Scientist: The target is a DUF427 domain-containing protein: MVKVYLNDVLVAEGENPPVVEGNYYFPPSAIKKEYFTDSQTHTTCPWKGKASYYNLNVGETNVNDAAWYYPAPKDAAKNIEGHVAFYKNKVVIKE

The starting nanobody, numbered sequentially along its chain, is: QWQLVESGGGLVQAGGSLRLSCTASGFLSRFRVVGWYRQTAGNEREWVALIIDGSIIKYADSVKGRFTISRDNAKNTVYLQMNSLKPEDTAVYYCTAIKGLSGPLFEDYWGQGTPVTVSS

The two are predicted to dock like this:
């Protein structure tokens, strides 16, 4: 079980989430959606496709661009479609 | 500074084979993703085969069972063995290496391309 926290509040947890390029990718069912809001930030990877970003909002704490996901990944990254990864310096990840 | 140099392209008859090589000027083991793309005139580059995180191998559906990617870290070289070639495989083949930065950010490096022509 891999767990993700912001200010000691659990924001995601998943059983054996895929690891791609050293990042855990949590399925949409593994995130606590009430803490996530859409960001307008996007980046593009040549083999994964266009990443969209989430901000995290927990109580009075707001962390911009704390997570990313690929809503329509390129074929090579289909296994992580819609899965959410987190910046390791913006959250606490416990394995 | 970083350079990737492809070789092994050429003219081959349908049903034939070619082996492409891509040699890096530095340590290829530093890249999280290495592989091959191809491009036909007037189209975007499309992926062919990738080695991800050093061991996960993925192929485009159009080449599965016919192409094999491999790497030799000691020689800083990535190979693409292309068997049972078809005219549709005619393209310029590009080697790529992708270095991860923070989060989903990356730097990508590309070779100059090696042309492959498959005649019917």
């Amino acid at each position: 079980m891999v767990k993700v926290y912001l200010n000691d509040v659990l924001v995601a947890e998943g059983e054996n989430p895929p690891v791609v390029e050293g990042n855990y990718y949590f399925p949409p069912s593994a995130i606590k959606k009430e803490y996530f809001t859409d960001s307008q930030t996007h980046t593009t990877c040549p083999w994964k496709g266009k990443a969209s970003y989430y901000n995290l909002n927990v109580g009075e704490t707001n962390v911009n661009d704390a997570a990313w996901y690929y809503p329509a990944p390129k074929d090579a990254a289909k296994n992580i479609e819609g899965h959410v990864a987190f910046y390791k310096n913006k959250v606490v990840i416990k394995e | 500074q970083w350079q990737l140099v492809e070789s092994g392209g050429g003219l081959v008859q349908a049903g034939g084979s070619l082996r492409l090589s891509c040699t890096a000027s530095g340590f290829l083991s530093r890249f999280r993703v290495v592989g091959w793309y191809r491009q036909t005139a007037g189209n975007e580059r499309e992926w062919v085969a990738l080695i991800i995180d050093g061991s996960i191998i993925k192929y485009a559906d159009s080449v599965k069972g016919r192409f094999t990617i491999s790497r030799d870290n000691a020689k800083n070289t990535v190979y693409l063995q292309m068997n049972s070639l078809k005219p549709e495989d005619t393209a310029v083949y590009y080697c790529t290496a992708i270095k991860g930065l923070s989060g989903p950010l990356f730097e990508d490096y590309w070779g100059q391309g090696t042309p492959v022509t498959v005649s019917s």

All structures and binding outcomes here are computational predictions, and none has been measured.

How does K58F/P104V compare with the starting design?

Colleague: It underperforms in silico. Lys58 in CDR2 hydrogen-bonds to the target's Ala76 backbone and to Asn79, while Pro104 in CDR3 nestles against target Tyr53, Trp68 and Tyr87. A phenylalanine side chain cannot make those bonds, and valine lacks proline's rigid ring. The variant has no reliable structure, and either substitution could be responsible. The starting design remains the baseline.

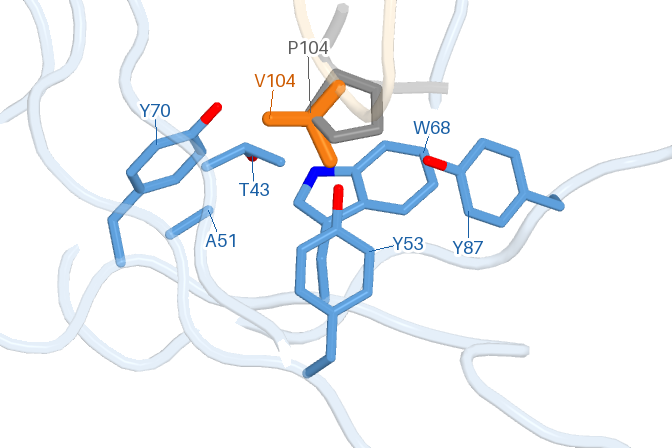
P104V is shown with the old side chain in gray, the new one in orange and target residues, including Tyr53, Trp68 and Tyr87, in blue. Each close-up shows one of several predicted models, with close polar atoms joined by dashes; only those that persist from model to model count as bonds in the text.

Scientist: What about K58F/P104H?

Colleague: The modelled interaction gets weaker here too. Histidine could in principle stack with the target aromatics around the binder's Pro104, but no dependable binding arrangement emerges. Since Lys58's hydrogen-bonding group is removed again, the histidine cannot be judged separately.

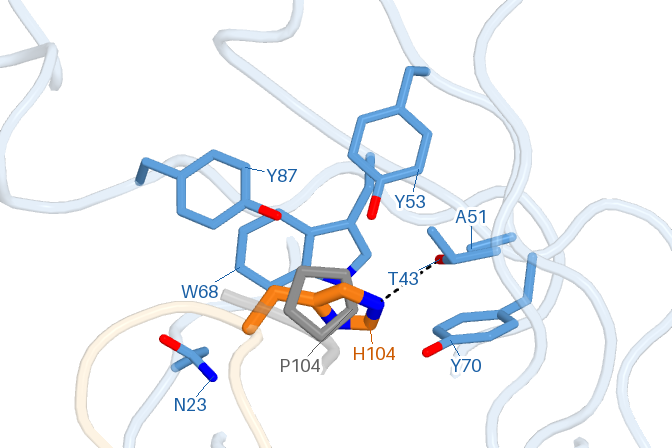
P104H is shown among target residues including Tyr53, Trp68, Tyr70 and Tyr87.

Scientist: How does L50Y in CDR2 fare?

Colleague: It underperforms the baseline in silico. Leu50 rests against the target's Trp47, a natural pairing of an aliphatic side chain with an indole ring. Tyrosine is longer and has a polar tip, so it may not fit that space, though its placement is uncertain.

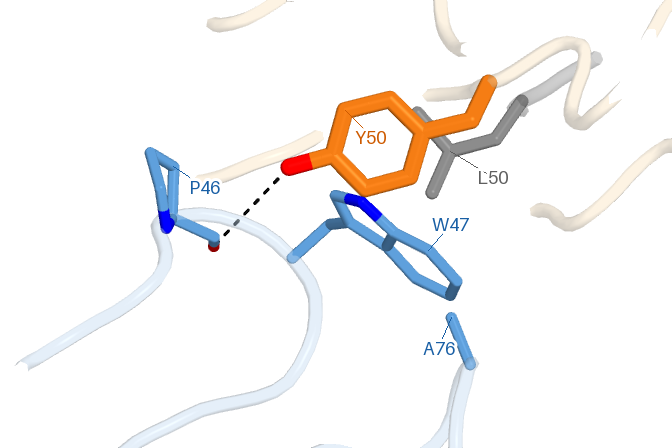
L50Y appears beside target Pro46, Trp47 and Ala76.

Scientist: And G103F, in CDR3?

Colleague: That weakens the modelled interaction. Gly103 only grazes the target's Asn23, Trp68 and Tyr87, but light contact need not mean spare room. The loop may rely on glycine's small size or backbone freedom. There is no trustworthy structure of the variant to check this against.

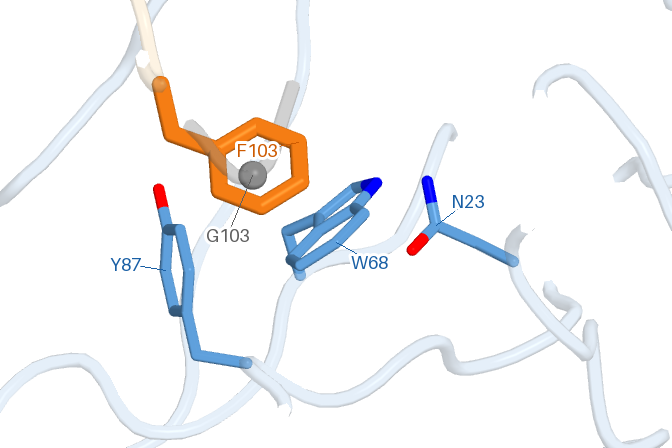
G103F is drawn with target Asn23, Trp68 and Tyr87.

Scientist: What happens with I98V/L105V, in the same loop?

Colleague: The pair underperforms in silico. In the baseline, Ile98 lies against target Pro46 and Leu105 against target Thr43. Both substitutions keep the hydrophobic character but remove a carbon, which could loosen the fit. The variant cannot be placed with confidence, and neither substitution can be singled out.

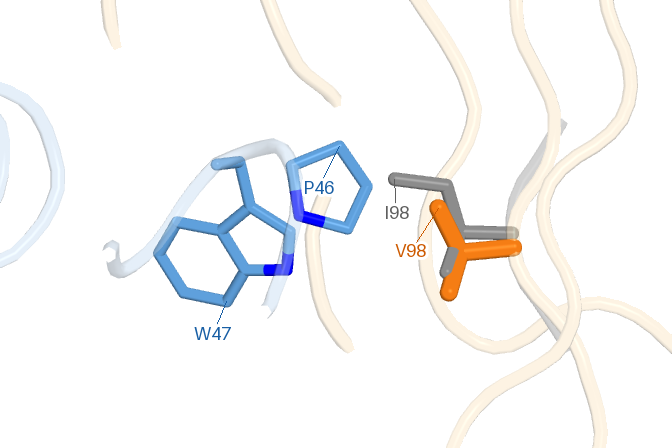
I98V is shown next to target Pro46 and Trp47.

Scientist: What does G100P do in CDR3?

Colleague: It outperforms the starting design in silico and becomes the baseline. Gly100 has no consistent contact with the target, whereas Pro100 sits against target Glu21, and the binder's Val33 gains a contact with that glutamate too. The added packing may explain the gain, perhaps helped by proline's restraint on the loop.

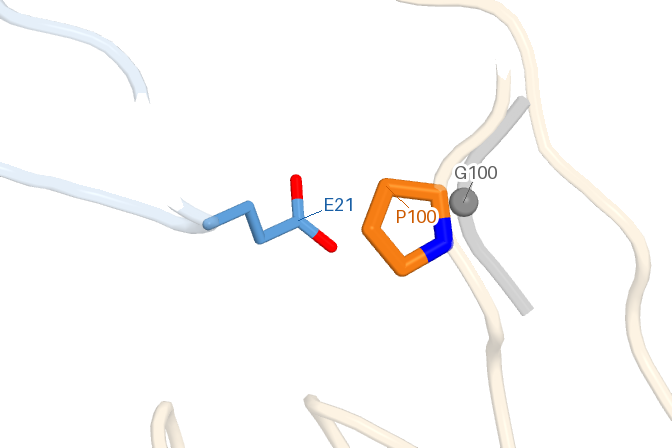
G100P is shown with target Glu21.

Scientist: On that baseline, what is the effect of S102R?

Colleague: The modelled interaction is essentially unchanged. Ser102 in CDR3 just brushes the target's Tyr87, while arginine's long side chain lies against it. The fuller contact brings no clear advantage, so the baseline keeps serine.

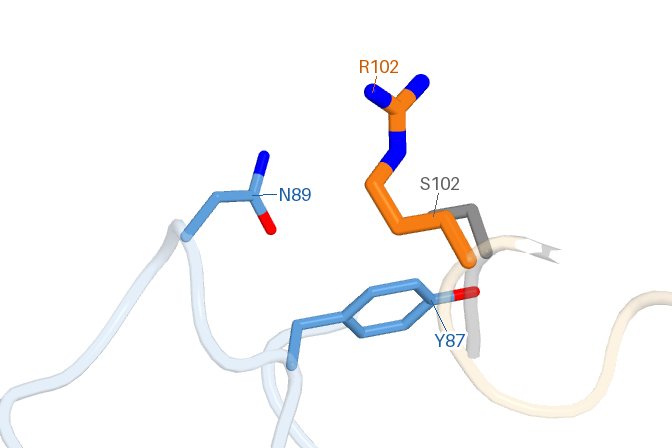
S102R appears with target Tyr87 and Asn89.

Scientist: How about K58Y, back in CDR2?

Colleague: It underperforms in silico. Tyrosine preserves lysine's packing against target Ala76, but loses the hydrogen bonds to that residue's backbone and to target Asn79. This suggests that packing alone is insufficient here, and that lysine's flexible reach and terminal amino group suit these polar partners.

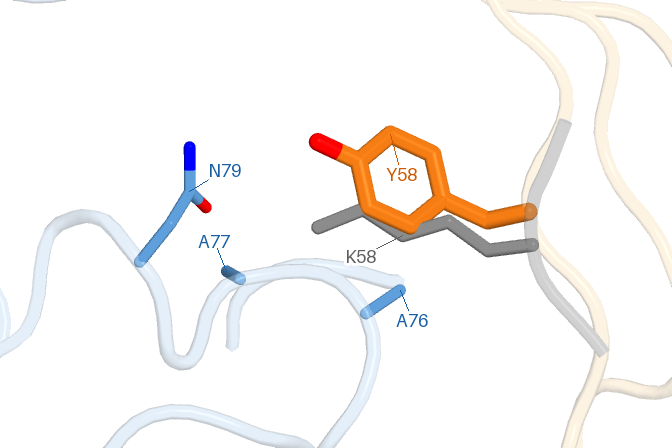
K58Y is drawn beside target Ala76, Ala77 and Asn79.

Scientist: Where does G103V stand?

Colleague: The modelled interaction gets much weaker. Glycine skims the target's Asn23, Trp68 and Tyr87, and with valine there is no credible arrangement of the complex. Valine branches right next to the backbone, so it may be especially awkward in a loop shape that glycine adopts easily.

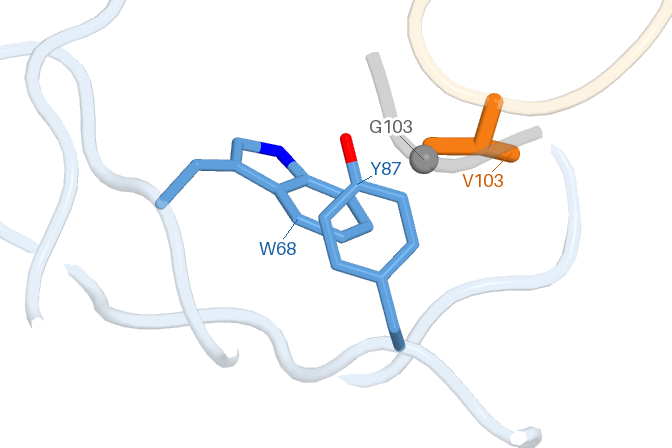
G103V is shown near target Trp68 and Tyr87.

Scientist: What comes of P100Y?

Colleague: This variant underperforms the baseline in silico. Tyr100 forms a hydrogen bond to target Asn23, but proline's contact with target Glu21 disappears, as does the one from the binder's Val33. The new bond apparently fails to make up for the packing lost around the glutamate.

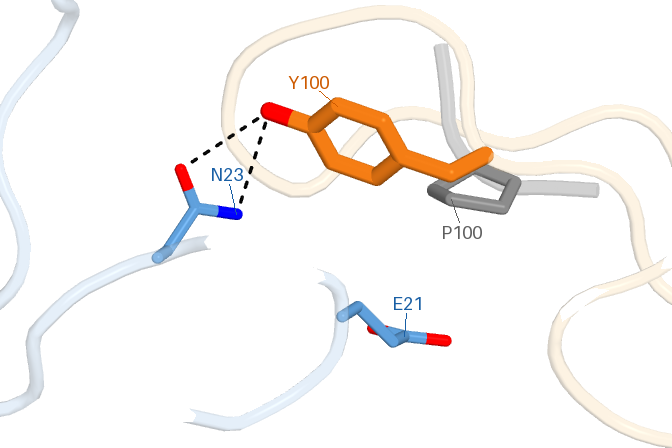
P100Y appears with target Glu21 and Asn23.

Scientist: And D53S in CDR2?

Colleague: It underperforms by a wide margin in silico. Asp53 hydrogen-bonds to the backbone of target Glu21, so this acidic residue has a partner even beside another acid. Serine can also form hydrogen bonds, but it is shorter and uncharged and may not reach. That remains an inference, because the variant's binding geometry is unresolved.

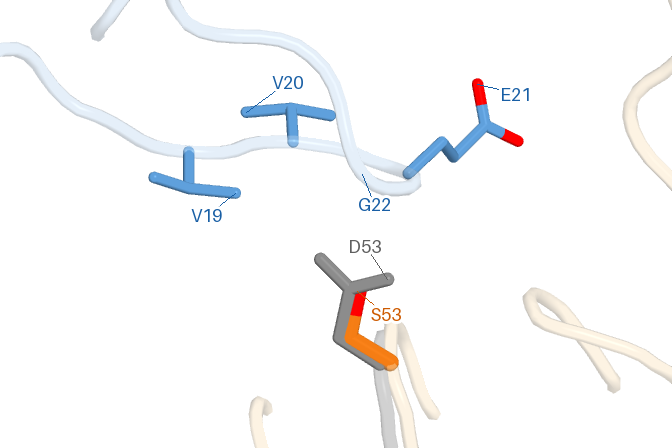
D53S is drawn alongside target Val19, Val20, Glu21 and Gly22.

Scientist: How does the design respond to L105F?

Colleague: Its modelled interaction becomes far weaker. Leu105 in CDR3 leans on the target's Thr43, and a broad, rigid phenyl ring may be hard to accommodate there, although the prediction gives no firm position for it. Staying hydrophobic does not seem to be enough.

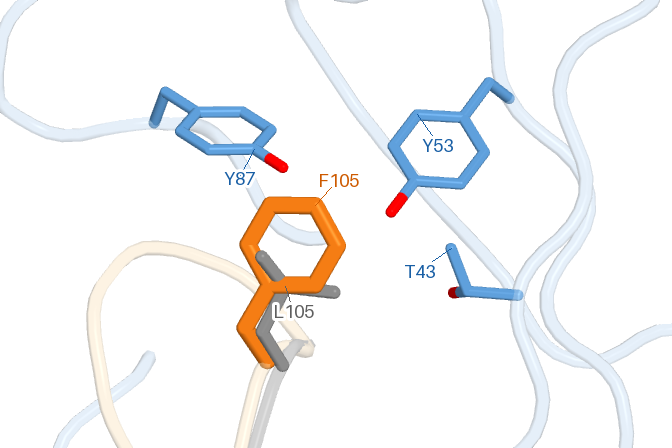
L105F is shown with target Thr43, Tyr53 and Tyr87.

Scientist: What about combining substitutions in CDR2 and CDR3, as in D53M/P104E?

Colleague: That variant underperforms heavily in silico. Methionine removes the carboxylate that bonds to the target's Glu21 backbone. Glutamate puts a charge where Pro104 meets target Ala51, Tyr53, Trp68 and Tyr87, and burying charge against a largely nonpolar surface is usually costly. Both are plausible causes, but their effects are not separated and the complex is too uncertain to interpret.

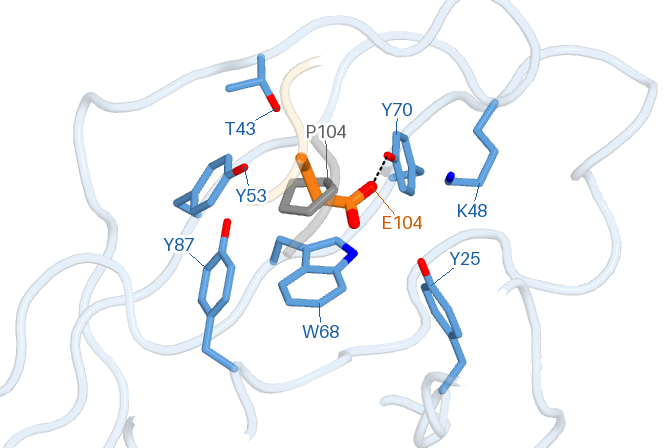
P104E appears among target residues including Lys48, Tyr53, Trp68 and Tyr87.

Scientist: What is the result for G103L?

Colleague: The modelled interaction gets weaker. Leucine makes only glancing contact with target Trp68 and Tyr87, and no longer brushes Asn23. Elsewhere, the binder's framework Tyr37 loses its hydrogen bond to the target's Pro46 backbone, and the binder's Phe106 loses contact with target Thr44. A side chain here may shift the surrounding interface, which would also fit the phenylalanine and valine results.

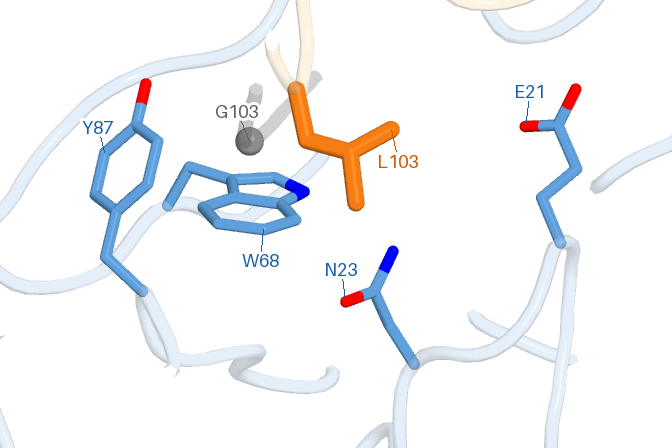
G103L is drawn with target Glu21, Asn23, Trp68 and Tyr87.

Scientist: How does R32S/S102R compare?

Colleague: It far outperforms the baseline in silico, and both substitutions are carried forward alongside G100P. Arg32 in CDR1 only rests against target Glu21, whereas Ser32 also hydrogen-bonds to it. Arg102 again settles against target Tyr87, and the binder's Val33 loses its Glu21 contact. Since S102R alone makes little difference, R32S probably drives the gain, though the two may cooperate. A short hydroxyl side chain seems to meet this carboxylate better than a long, positive one.

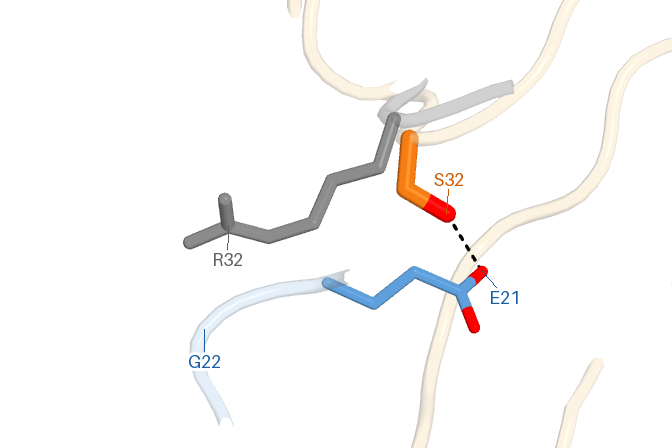
R32S is shown beside target Glu21 and Gly22.

Scientist: From there, what does S32R/D108Y do?

Colleague: It makes the modelled interaction much weaker. It removes the serine that bonds to target Glu21, and replaces CDR3's Asp108, which lies against target Pro46, with a bulky ring. No convincing structure results. Restoring arginine probably contributes, but the tyrosine's share is unknown.

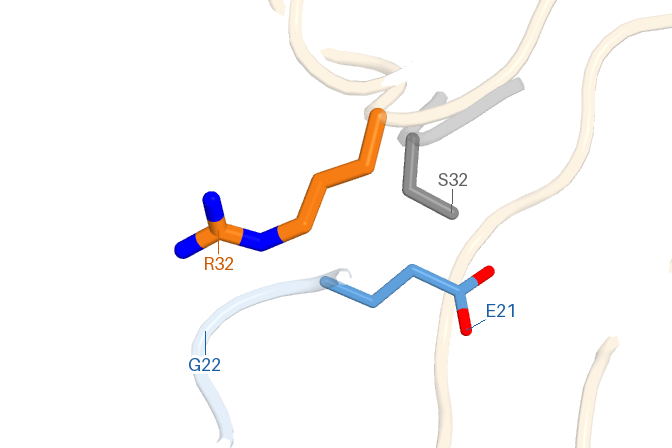
S32R appears with target Glu21 and Gly22.

Scientist: And S32K by itself?

Colleague: It underperforms in silico. Lysine might be expected to form a salt bridge with target Glu21, yet it hardly contacts that residue, and serine's hydrogen bond is gone. The binder's Val33 regains its Glu21 contact, while its Ile98 loses a baseline contact with target Trp47. As with arginine, fit appears to matter more than opposite charge.

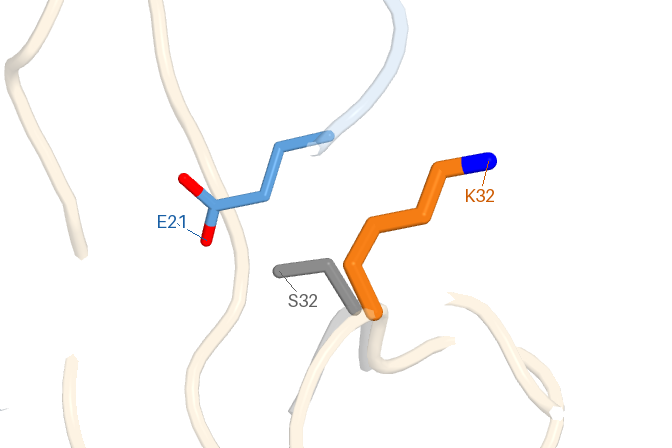
S32K is drawn next to target Glu21.

Scientist: What happens with P100S?

Colleague: The modelled interaction gets stronger, and the substitution is kept. In this baseline, which carries Ser32 and Arg102, Pro100 makes only faint contact with target Glu21, while Ser100 fits against it more closely, with no hydrogen bond predicted. Proline's rigidity therefore seems dispensable. Across glycine, proline, tyrosine and serine, the likelier advantage is a compact side chain that reaches the glutamate.

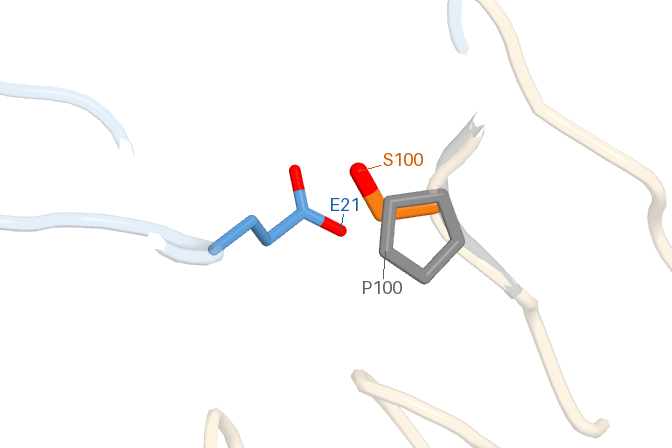
P100S is shown beside target Glu21.

Scientist: Which design ranks highest overall?

Colleague: The one carrying R32S/G100S/S102R relative to the start. It far outperforms the starting design in silico, and its interface is predicted with confidence.

Its sequence is: QWQLVESGGGLVQAGGSLRLSCTASGFLSRFSVVGWYRQTAGNEREWVALIIDGSIIKYADSVKGRFTISRDNAKNTVYLQMNSLKPEDTAVYYCTAIKSLRGPLFEDYWGQGTPVTVSS

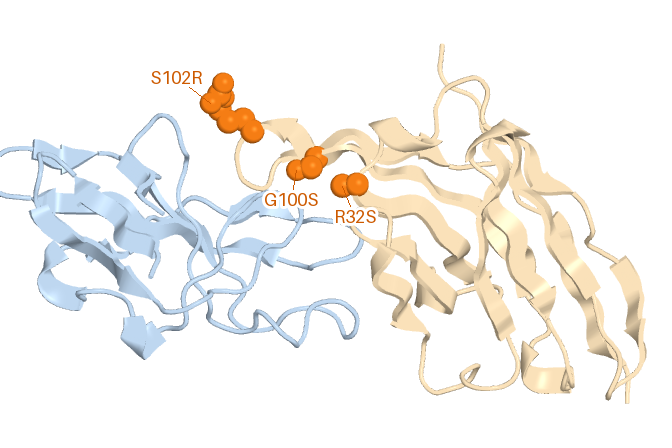
The whole final complex is shown with the target in pale blue, the binder in pale orange and the side chains that differ from the start as orange spheres.

Scientist: So what does this target want from a binder?

Colleague: Around the target's Glu21, the predictions favor compact binder residues: Ser32 to hydrogen-bond to it, Ser100 to fit against it and Asp53 to bond to its backbone. They also favor Lys58 as a hydrogen-bond donor to target Ala76 and Asn79.

The predicted nonpolar core has the binder's Val33, Leu50, Ile52 and Ile98 against target Trp47, with its Phe106 along target Thr44, Cys45 and Pro46. The binder's Tyr37 and Asp108 also engage that proline, and its own framework Trp47 meets target Asp75 and Ala76. Binder Pro104 lies against the target's aromatic patch of Tyr53, Trp68 and Tyr87, while Arg102 adds a contact with no clear benefit alone. Many of these positions are never varied individually, so their importance is inferred from the contacts.

The predictions disfavor long, positive side chains at binder position 32, shortening Asp53 to serine, tyrosine at 50, 58 or 100, and phenylalanine at 105. At 103, they favor keeping glycine over adding hydrophobic bulk, even with the target's aromatic rings close by.